Q: The target is a CENP-V/GFA domain-containing protein from Rhodobacterales, possibly a single domain of it: MTEVNSEQIKGRCLCGAVTVTVTGPLGDVSACHCSACTRWTGSVLMGLEIPRERVTYAGPIKSYASSSFSERAWCENCGTAVWFADTEGEGAANLELSPGLFDGFGGAALTRVVYADCAPSGVVLGGDLQRVSKADYEATHLHVEDAE

The starting design is a 75-residue minibinder: GPRKLRVTIFHQPGLIIPIRAYDEELAERLRKAGVTEIGSVELPADMPRDEVRRIAREEAKKMKAEYEERERRRQ

Predicted starting complex, target first:
């Protein structure tokens, strides 16, 4: 007998026009300090990697094809980042939702940071995190060619 | 006969360029996830990878436009 988690966790953009519902657990938050994520967010990108089948969303979402294999989406009305998505590779089965869509990150905890060696001076993510350097991350993942 | 690579194309609302699955394992995951399959393209298996990605990207955009037109007519 497989236990079924049908619990729904609801999130919204700042203005409320975009809504997102996740069925089942949110999992852990990951953070990214890569230059594309920093430029897009003005800070560090944080995300919840959720299989697409567990996410429903509605409202005025606008997207940008940020590379040949990735897109970023936000609320057209208020600008709240909604998701990052791979459009090829294994990551294409998931959406990476902005945890800020959910009050208190929906209770999810930060456990991992990638491009950790690219963090700006004075930016320190606390906790016992898995910390992955730019070099280690790029050895096994699709990445945008270096624009730095 | 010559070997072929099948690239399966999937779409969800909000995507600019539909998902390109270059292998059946990923394609099957997306089907099970309920992501809409909108077409496929077959290319020579020995085609350079960059060219495969370029063609698949352009074909996916065409398929998306056709799919969205069909959906409008059904509404």
């Amino acid at each position: 007998m497989t236990e079924v988690n049908s619990e729904q966790i609801k999130g919204r953009c700042l203005c409320g026009a975009v809504t997102v519902t996740v069925t089942g657990p949110l999992g852990d938050v990951s953070a990214c300090h890569c230059s594309a994520c920093t430029r897009w967010t003005g800070s560090v990108l944080m995300g919840l990697e959720i299989p697409r089948e567990r996410v429903t969303y509605a409202g005025p979402i606008k997207s940008y094809a940020s590379s040949s294999f990735s897109e970023r989406a936000w609320c057209e009305n208020c600008g709240t980042a909604v998701w990052f998505a791979d459009t090829e590779g294994e990551g294409a089965a998931n959406l990476e939702l902005s945890p800020g869509l959910f009050d208190g990150f929906g209770g999810a905890a930060l456990t991992r940071v990638v491009y950790a060696d690219c963090a700006p001076s004075g930016v320190v993510l606390g906790g016992d995190l898995q910390r992955v350097s730019k070099a280690d991350y790029e050895a096994t993942h699709l990445h945008v060619e270096d624009a730095e | 006969g010559p070997r072929k690579l099948r690239v399966t194309i999937f779409h969800q609302p909000g995507l600019i360029i539909p998902i390109r699955a270059y292998d059946e394992e990923l394609a099957e995951r997306l089907r099970k996830a309920g992501v809409t399959e909108i077409g496929s393209v077959e290319l020579p298996a020995d085609m350079p990878r960059d060219e495969v990605r370029r063609i698949a990207r352009e074909e996916a955009k065409k398929m998306k436009a056709e799919y969205e037109e069909r959906e409008r007519r059904r509404q």

How does it sit?

A: Every structure and outcome here is computed, and none is measured. A binder loop, Q12 to I17, runs along the target, hydrogen-bonding to R52, Y57, S63 and E71. On the binder's second strand, I19 lies against target R52 and T87, while R20 bonds to target S68 and T87 and forms a salt bridge with E88. Binder Y22, L26, A33 and R53 touch target E88, G89, E53 and S68, respectively.

Q: What do I16A and V35L do together?

A: The mutant comes out ahead in the prediction and becomes the current lead. In the binder loop, A16 keeps isoleucine's contacts and adds a backbone hydrogen bond to target S63 and contact with Y64, although neighboring I17 loses its bond to target E71. A smaller side chain may let the backbone approach more closely. Binder position 35 only grazes target R52 either way, and neither substitution is isolated here.

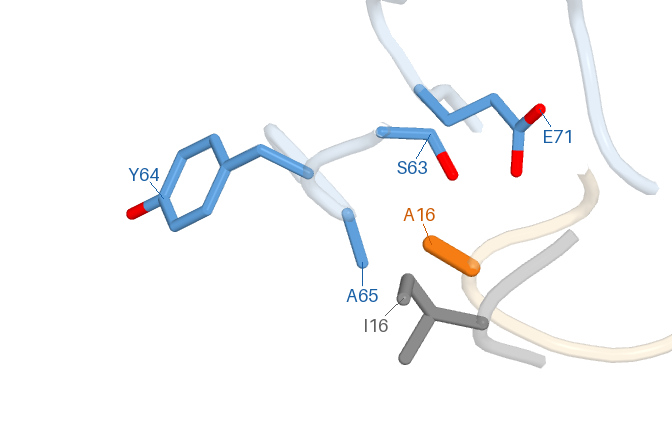
I16A beside target S63, Y64, A65 and E71, with the old side chain gray, the new one orange and target residues blue. These views use one predicted model apiece and draw its polar contacts as dashes; only those that persist from model to model count as bonds in the text.

Q: What about L15R, I19V and A33Y?

A: The modelled interaction gets much weaker. Binder L15 skims target R52, S63 and E71, I19 rests on R52 and T87, and A33, in the first helix, meets R52 and E53. The mutant cannot be placed reliably, so the added charge, shortened strand residue and bulky ring all remain suspects.

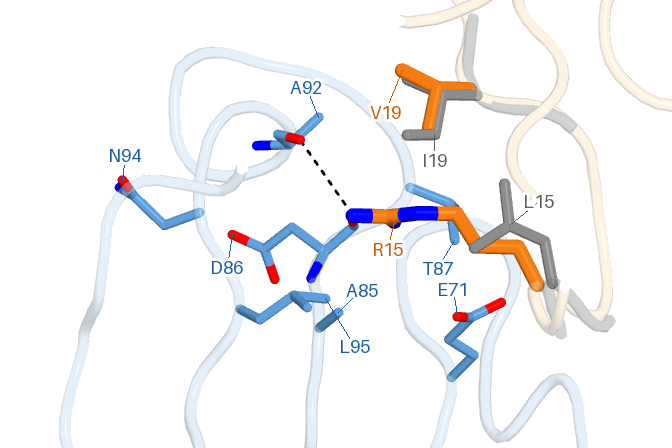
L15R and I19V with target E71, T87, A92 and nearby residues.

Q: And L15K, R20A and A33Y?

A: This mutant is a far poorer predicted binder, with no dependable placement. Alanine cannot supply binder R20's side-chain hydrogen bonds or its salt bridge to target E88. That is a plausible cost, but the other substitutions could contribute.

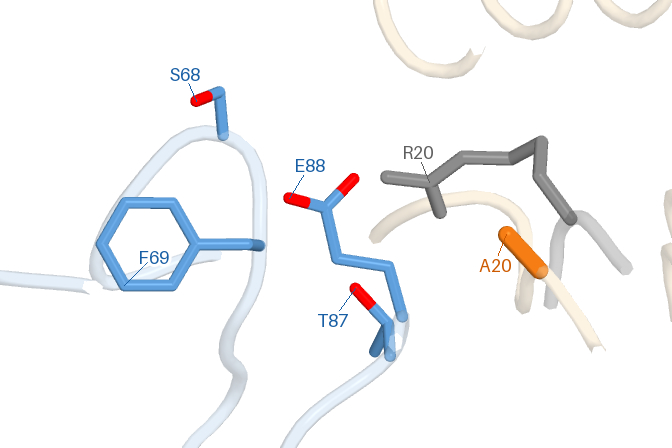
R20A with target S68, F69, T87 and E88.

Q: How does I17A with R20E fare?

A: It scores far below the current lead, and its position is uncertain. Binder I17 normally leans on target T87, which alanine may not reach, and glutamate at 20 would face target E88 with the same charge. Their effects cannot be separated.

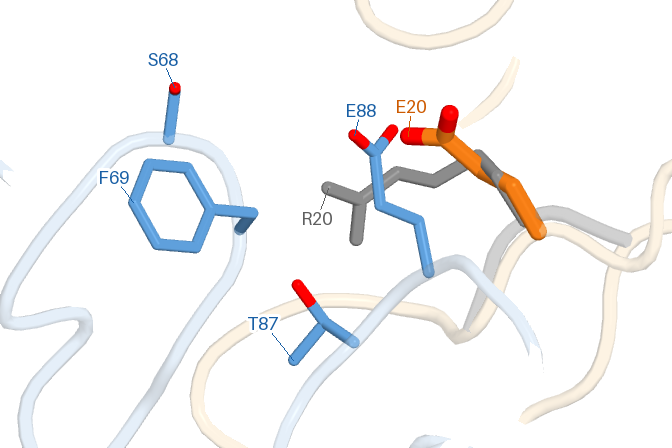
R20E with target S68, F69, T87 and E88.

Q: What does L15K do alone?

A: It is predicted to be deleterious, and no trustworthy arrangement emerges. Binder L15 has only glancing contacts, so their loss explains little. Lysine might be repelled by target R52 or unsettle the loop, despite acidic target E71 nearby.

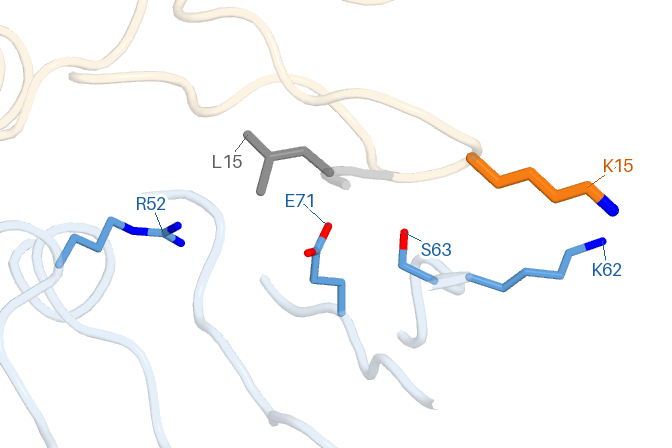
L15K, overlaid on the earlier design's pose, with target R52, K62, S63 and E71.

Q: What about R53D, in the binder's second helix?

A: The mutant comes out behind in the prediction. Binder R53 lies against target E88 and forms a salt bridge with it. The mutant's placement is unreliable, but a short, acidic aspartate would presumably turn that attraction into repulsion.

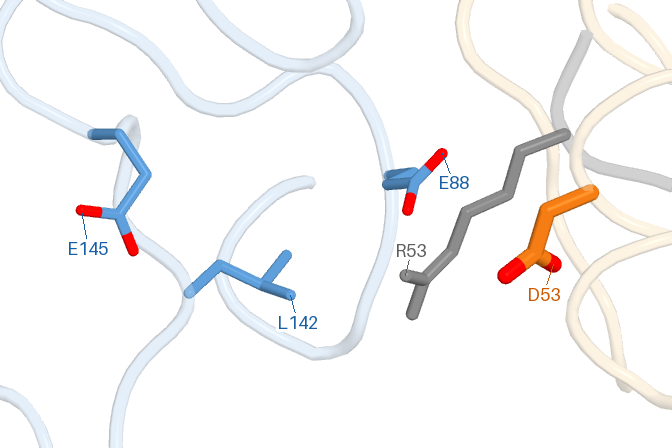
R53D with target E88, L142 and E145.

Q: And L26T, in the first helix?

A: The modelled interaction gets stronger, and this becomes the current lead. Leucine touches target A92 and A93, whereas the smaller threonine meets E90. Binder R20 gains a backbone hydrogen bond to target G89, and Y22 settles against that glycine. Closer seating on this target loop may outweigh the costs: binder D23 nears like-charged target E90, and binder P13, A16 and I19 lose links to target Y57, E71 and R52, respectively.

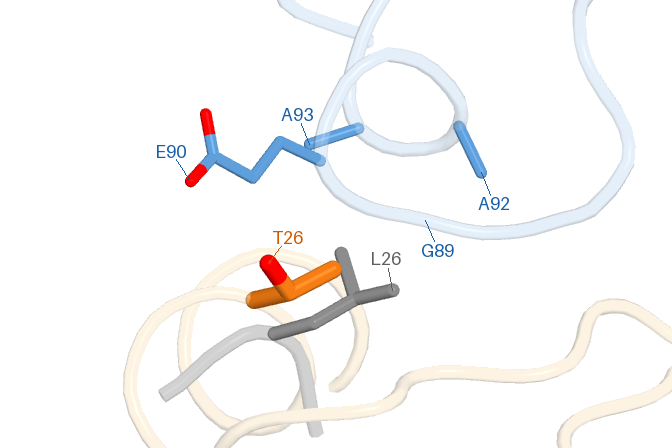
L26T with target G89, E90, A92 and A93.

Q: What happens with L35N?

A: It scores below the current lead. Both side chains merely brush target R52, and binder R53 loses contact with target L142. The contacts offer little explanation; leucine may support the binder's own fold better than polar asparagine.

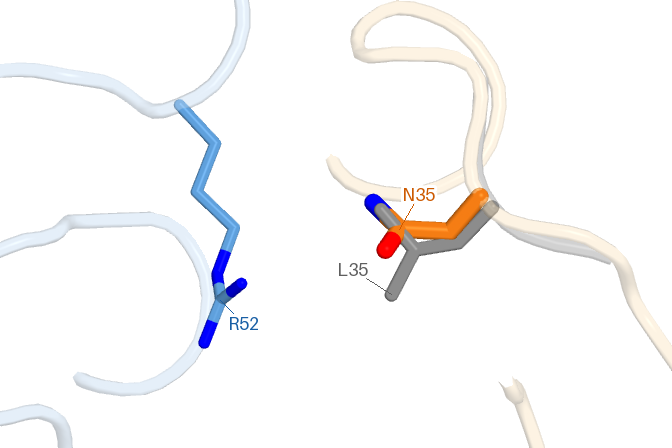
L35N with target R52.

Q: How about L15K, R20A and A33R?

A: The combination is predicted to be strongly deleterious and has no reliable placement. It removes the binder arginine that engages target S68, T87 and E88, and puts a long, charged side chain where binder A33 fits against target R52 and E53. With L15K also present, no single substitution can take the blame.

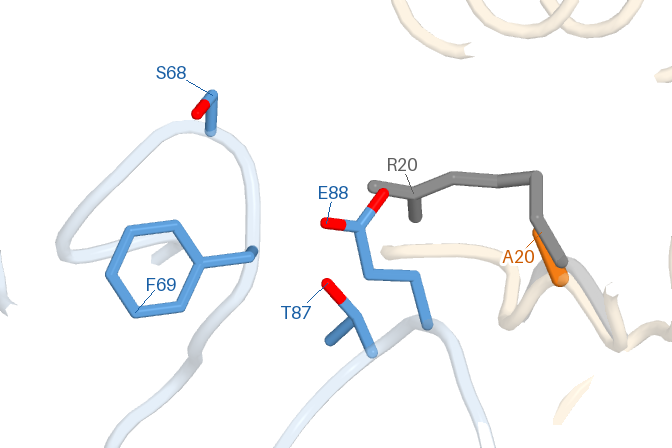
R20A, overlaid on the earlier design's pose, with target S68, F69, T87 and E88.

Q: And L15K with R29E?

A: This mutant falls far behind in the prediction, with its placement unresolved. Binder R29, in the first helix, rests on target A93 and hydrogen-bonds to N94. Glutamate would probably lose that bond and bring negative charge near target E53 and E90. The drop exceeds that of L15K alone, hinting that R29 matters, though that comparison involves an earlier lead.

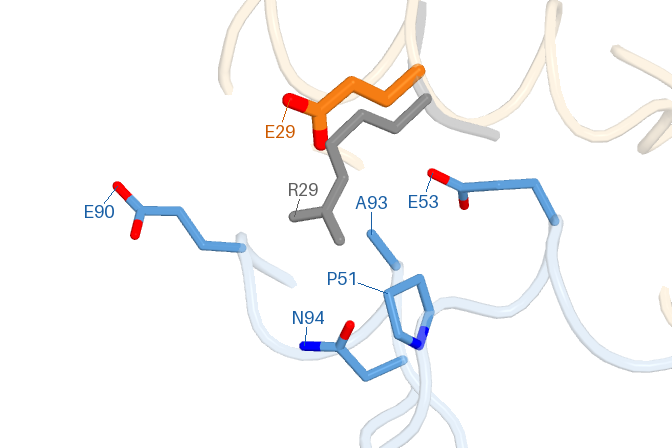
R29E, overlaid on the earlier design's pose, with target P51, E53, E90, A93 and N94.

Q: What does L15M do?

A: It is predicted to be beneficial and joins the current lead. Like leucine, methionine only skims target S63 and E71, though it also brushes R52, and binder I19 gains contact with target A92. A flexible, uncharged chain may suit this spot better than leucine or lysine, but the direct contacts say little.

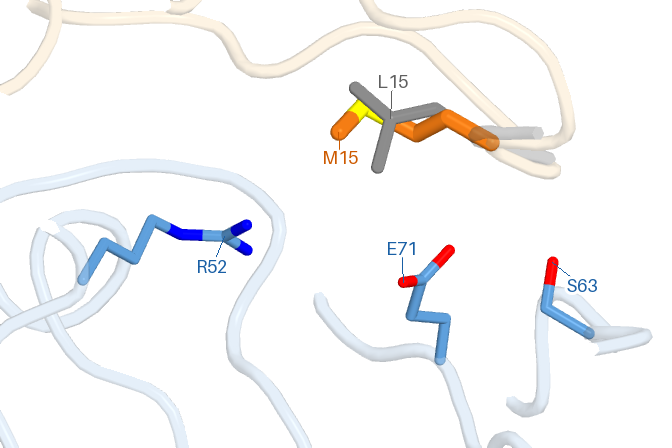
L15M with target R52, S63 and E71.

Q: What about I17M, R57L and K62R?

A: The mutant is a better predicted binder, and all three are carried forward. Binder position 17 shifts its contact from target T87 to A65. In the second helix, L57 stays against target S68 but gives up arginine's hydrogen bond to its backbone. Binder position 62 has no lasting target contact before or after. These contacts do not reveal the source of the gain.

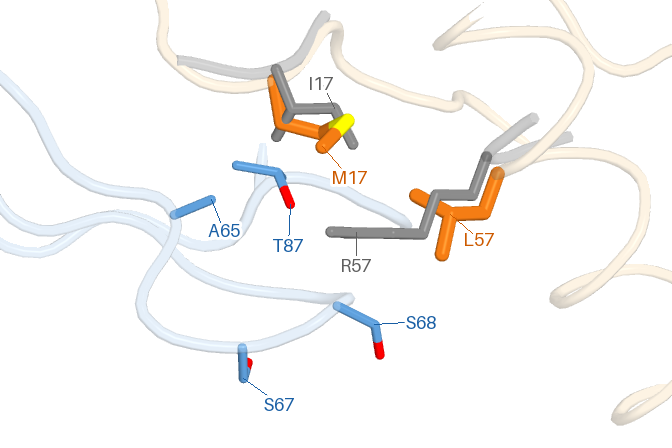
I17M and R57L with target A65, S67, S68 and T87.

Q: How does M17I with R20A compare?

A: It scores far below the current lead. Binder I17 touches target A65 and T87. A20 retains the backbone bonds to target T87 and G89, but loses the side-chain bonds to S68 and T87 and the salt bridge to E88. Binder G14 and A16 also lose backbone bonds to target S63 and E71, and scattered new contacts apparently fail to compensate.

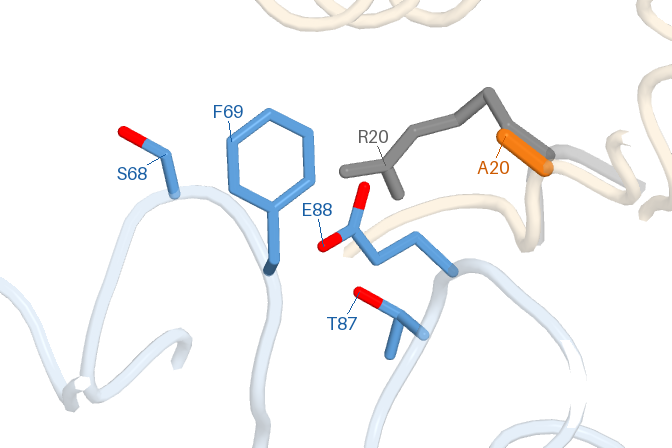
R20A with target S68, F69, T87 and E88.

Q: And M17I alone?

A: It is predicted to be neutral, so the current lead keeps methionine. Isoleucine retains contact with target A65 and adds S68 and T87, without evident benefit. This points to R20A as the cause of the previous drop, and suggests that the earlier gain owes more to R57L, K62R or both than to I17M.

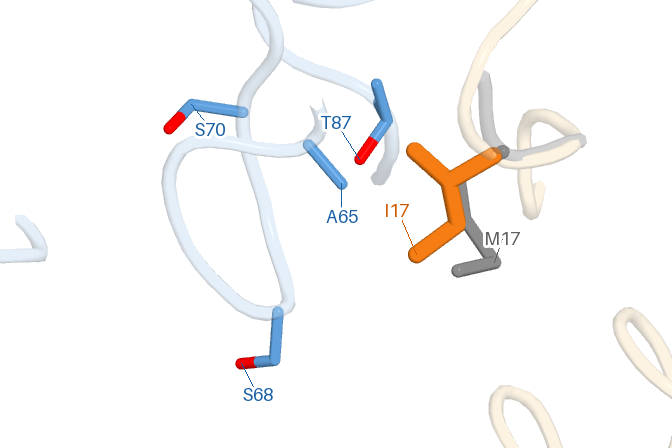
M17I with target A65, S68, S70 and T87.

Q: What happens with Y22M?

A: The modelled interaction gets much weaker. Binder Y22, in the loop after the second strand, hydrogen-bonds to target E88 and covers both E88 and G89. Methionine keeps only the packing against E88, and binder I19 loses target A92. Tyrosine's flat ring and hydroxyl seem well matched to this exposed, acidic loop.

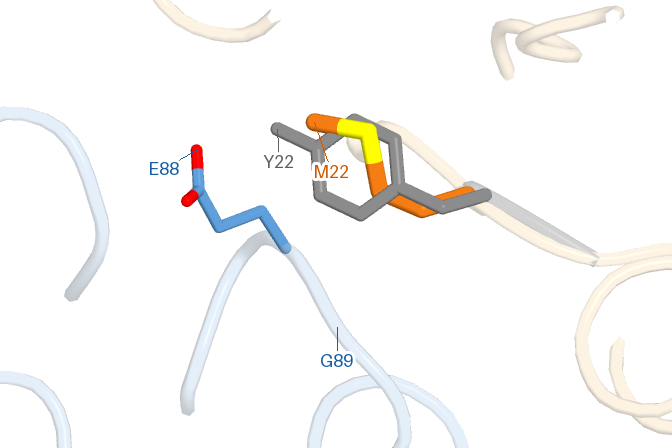
Y22M with target E88 and G89.

Q: What about A16L with L35V?

A: The pair comes out far behind in the prediction. Binder L16 keeps its backbone bond to target E71 but loses the one to S63, along with contact with Y64 and A65. V35 grazes target R52, as leucine does. Despite some new loop contacts, binder I19 loses target T87 and A92, and binder L57 loses target S68, suggesting a wider shift.

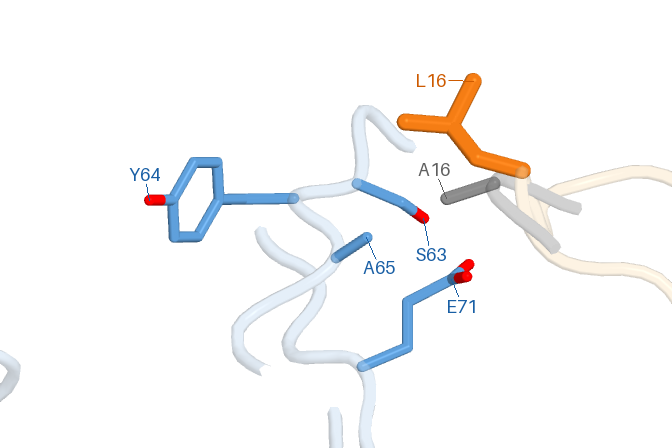
A16L with target S63, Y64, A65 and E71.

Q: And A16L alone?

A: It is a poorer predicted binder, though less so than the pair. Leucine loses both of alanine's backbone bonds and only brushes target S63, Y64, A65 and E71. Its bulk probably holds the loop away, consistent with isoleucine also lacking the S63 bond. The pair's larger drop suggests that binder L35 contributes too.

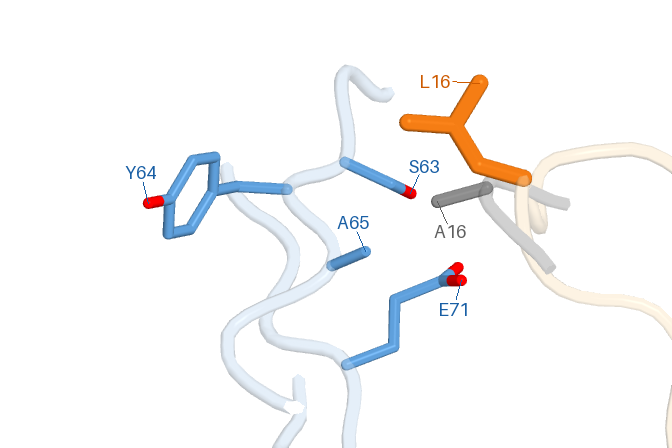
A16L with target S63, Y64, A65 and E71.

Q: How do Q12G, I19G and L35F fare?

A: The mutant scores far below the current lead and cannot be placed with confidence. Glycines remove the side chains of binder Q12, which bonds to target Y57, and I19, which rests on target T87 and A92. They may also loosen the backbone, while phenylalanine adds bulk near target R52. The individual effects are unknown.

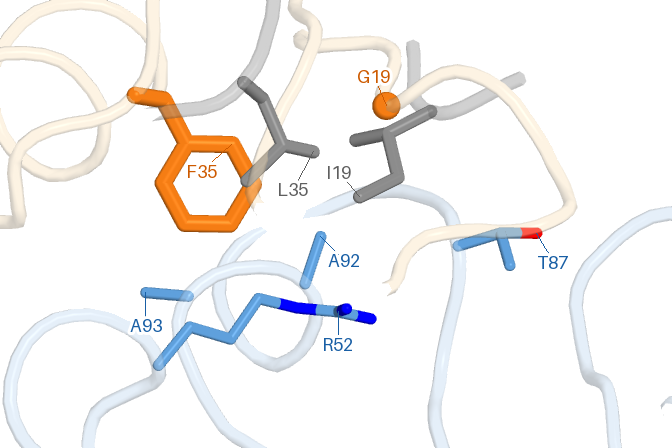
I19G and L35F with target R52, T87, A92 and A93.

Q: Which design is best overall?

A: The one carrying L15M, I16A, I17M, L26T, V35L, R57L and K62R. It is a far better predicted binder than the start, with a confidently modelled interface.

Its sequence is: GPRKLRVTIFHQPGMAMPIRAYDEETAERLRKAGLTEIGSVELPADMPRDEVRRIALEEAKRMKAEYEERERRRQ

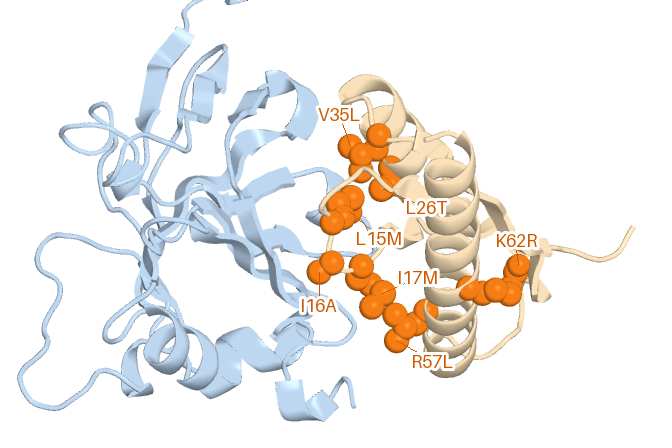
The final complex, with the target pale blue, the binder pale orange and side chains that differ from the start as orange spheres.

Q: What does this target want from a binder?

A: The predictions favor a firm hold on the target loop from T87 to G89, with arginine at binder position 20, tyrosine at 22 and arginine at 53 all engaging target E88. They also favor a small alanine at binder position 16, whose backbone bonds to target S63 and E71, threonine over leucine at 26, methionine at 15 and leucine at 35. Position 17 accepts methionine or isoleucine. Binder Q12, I19, R29 and A33 look worth keeping for their contacts, although the evidence comes only from combined substitutions.

The predictions disfavor acidic residues facing target E88, loss of the binder's R20 side chain or Y22 ring, bulk at 16, lysine at 15 and asparagine at 35.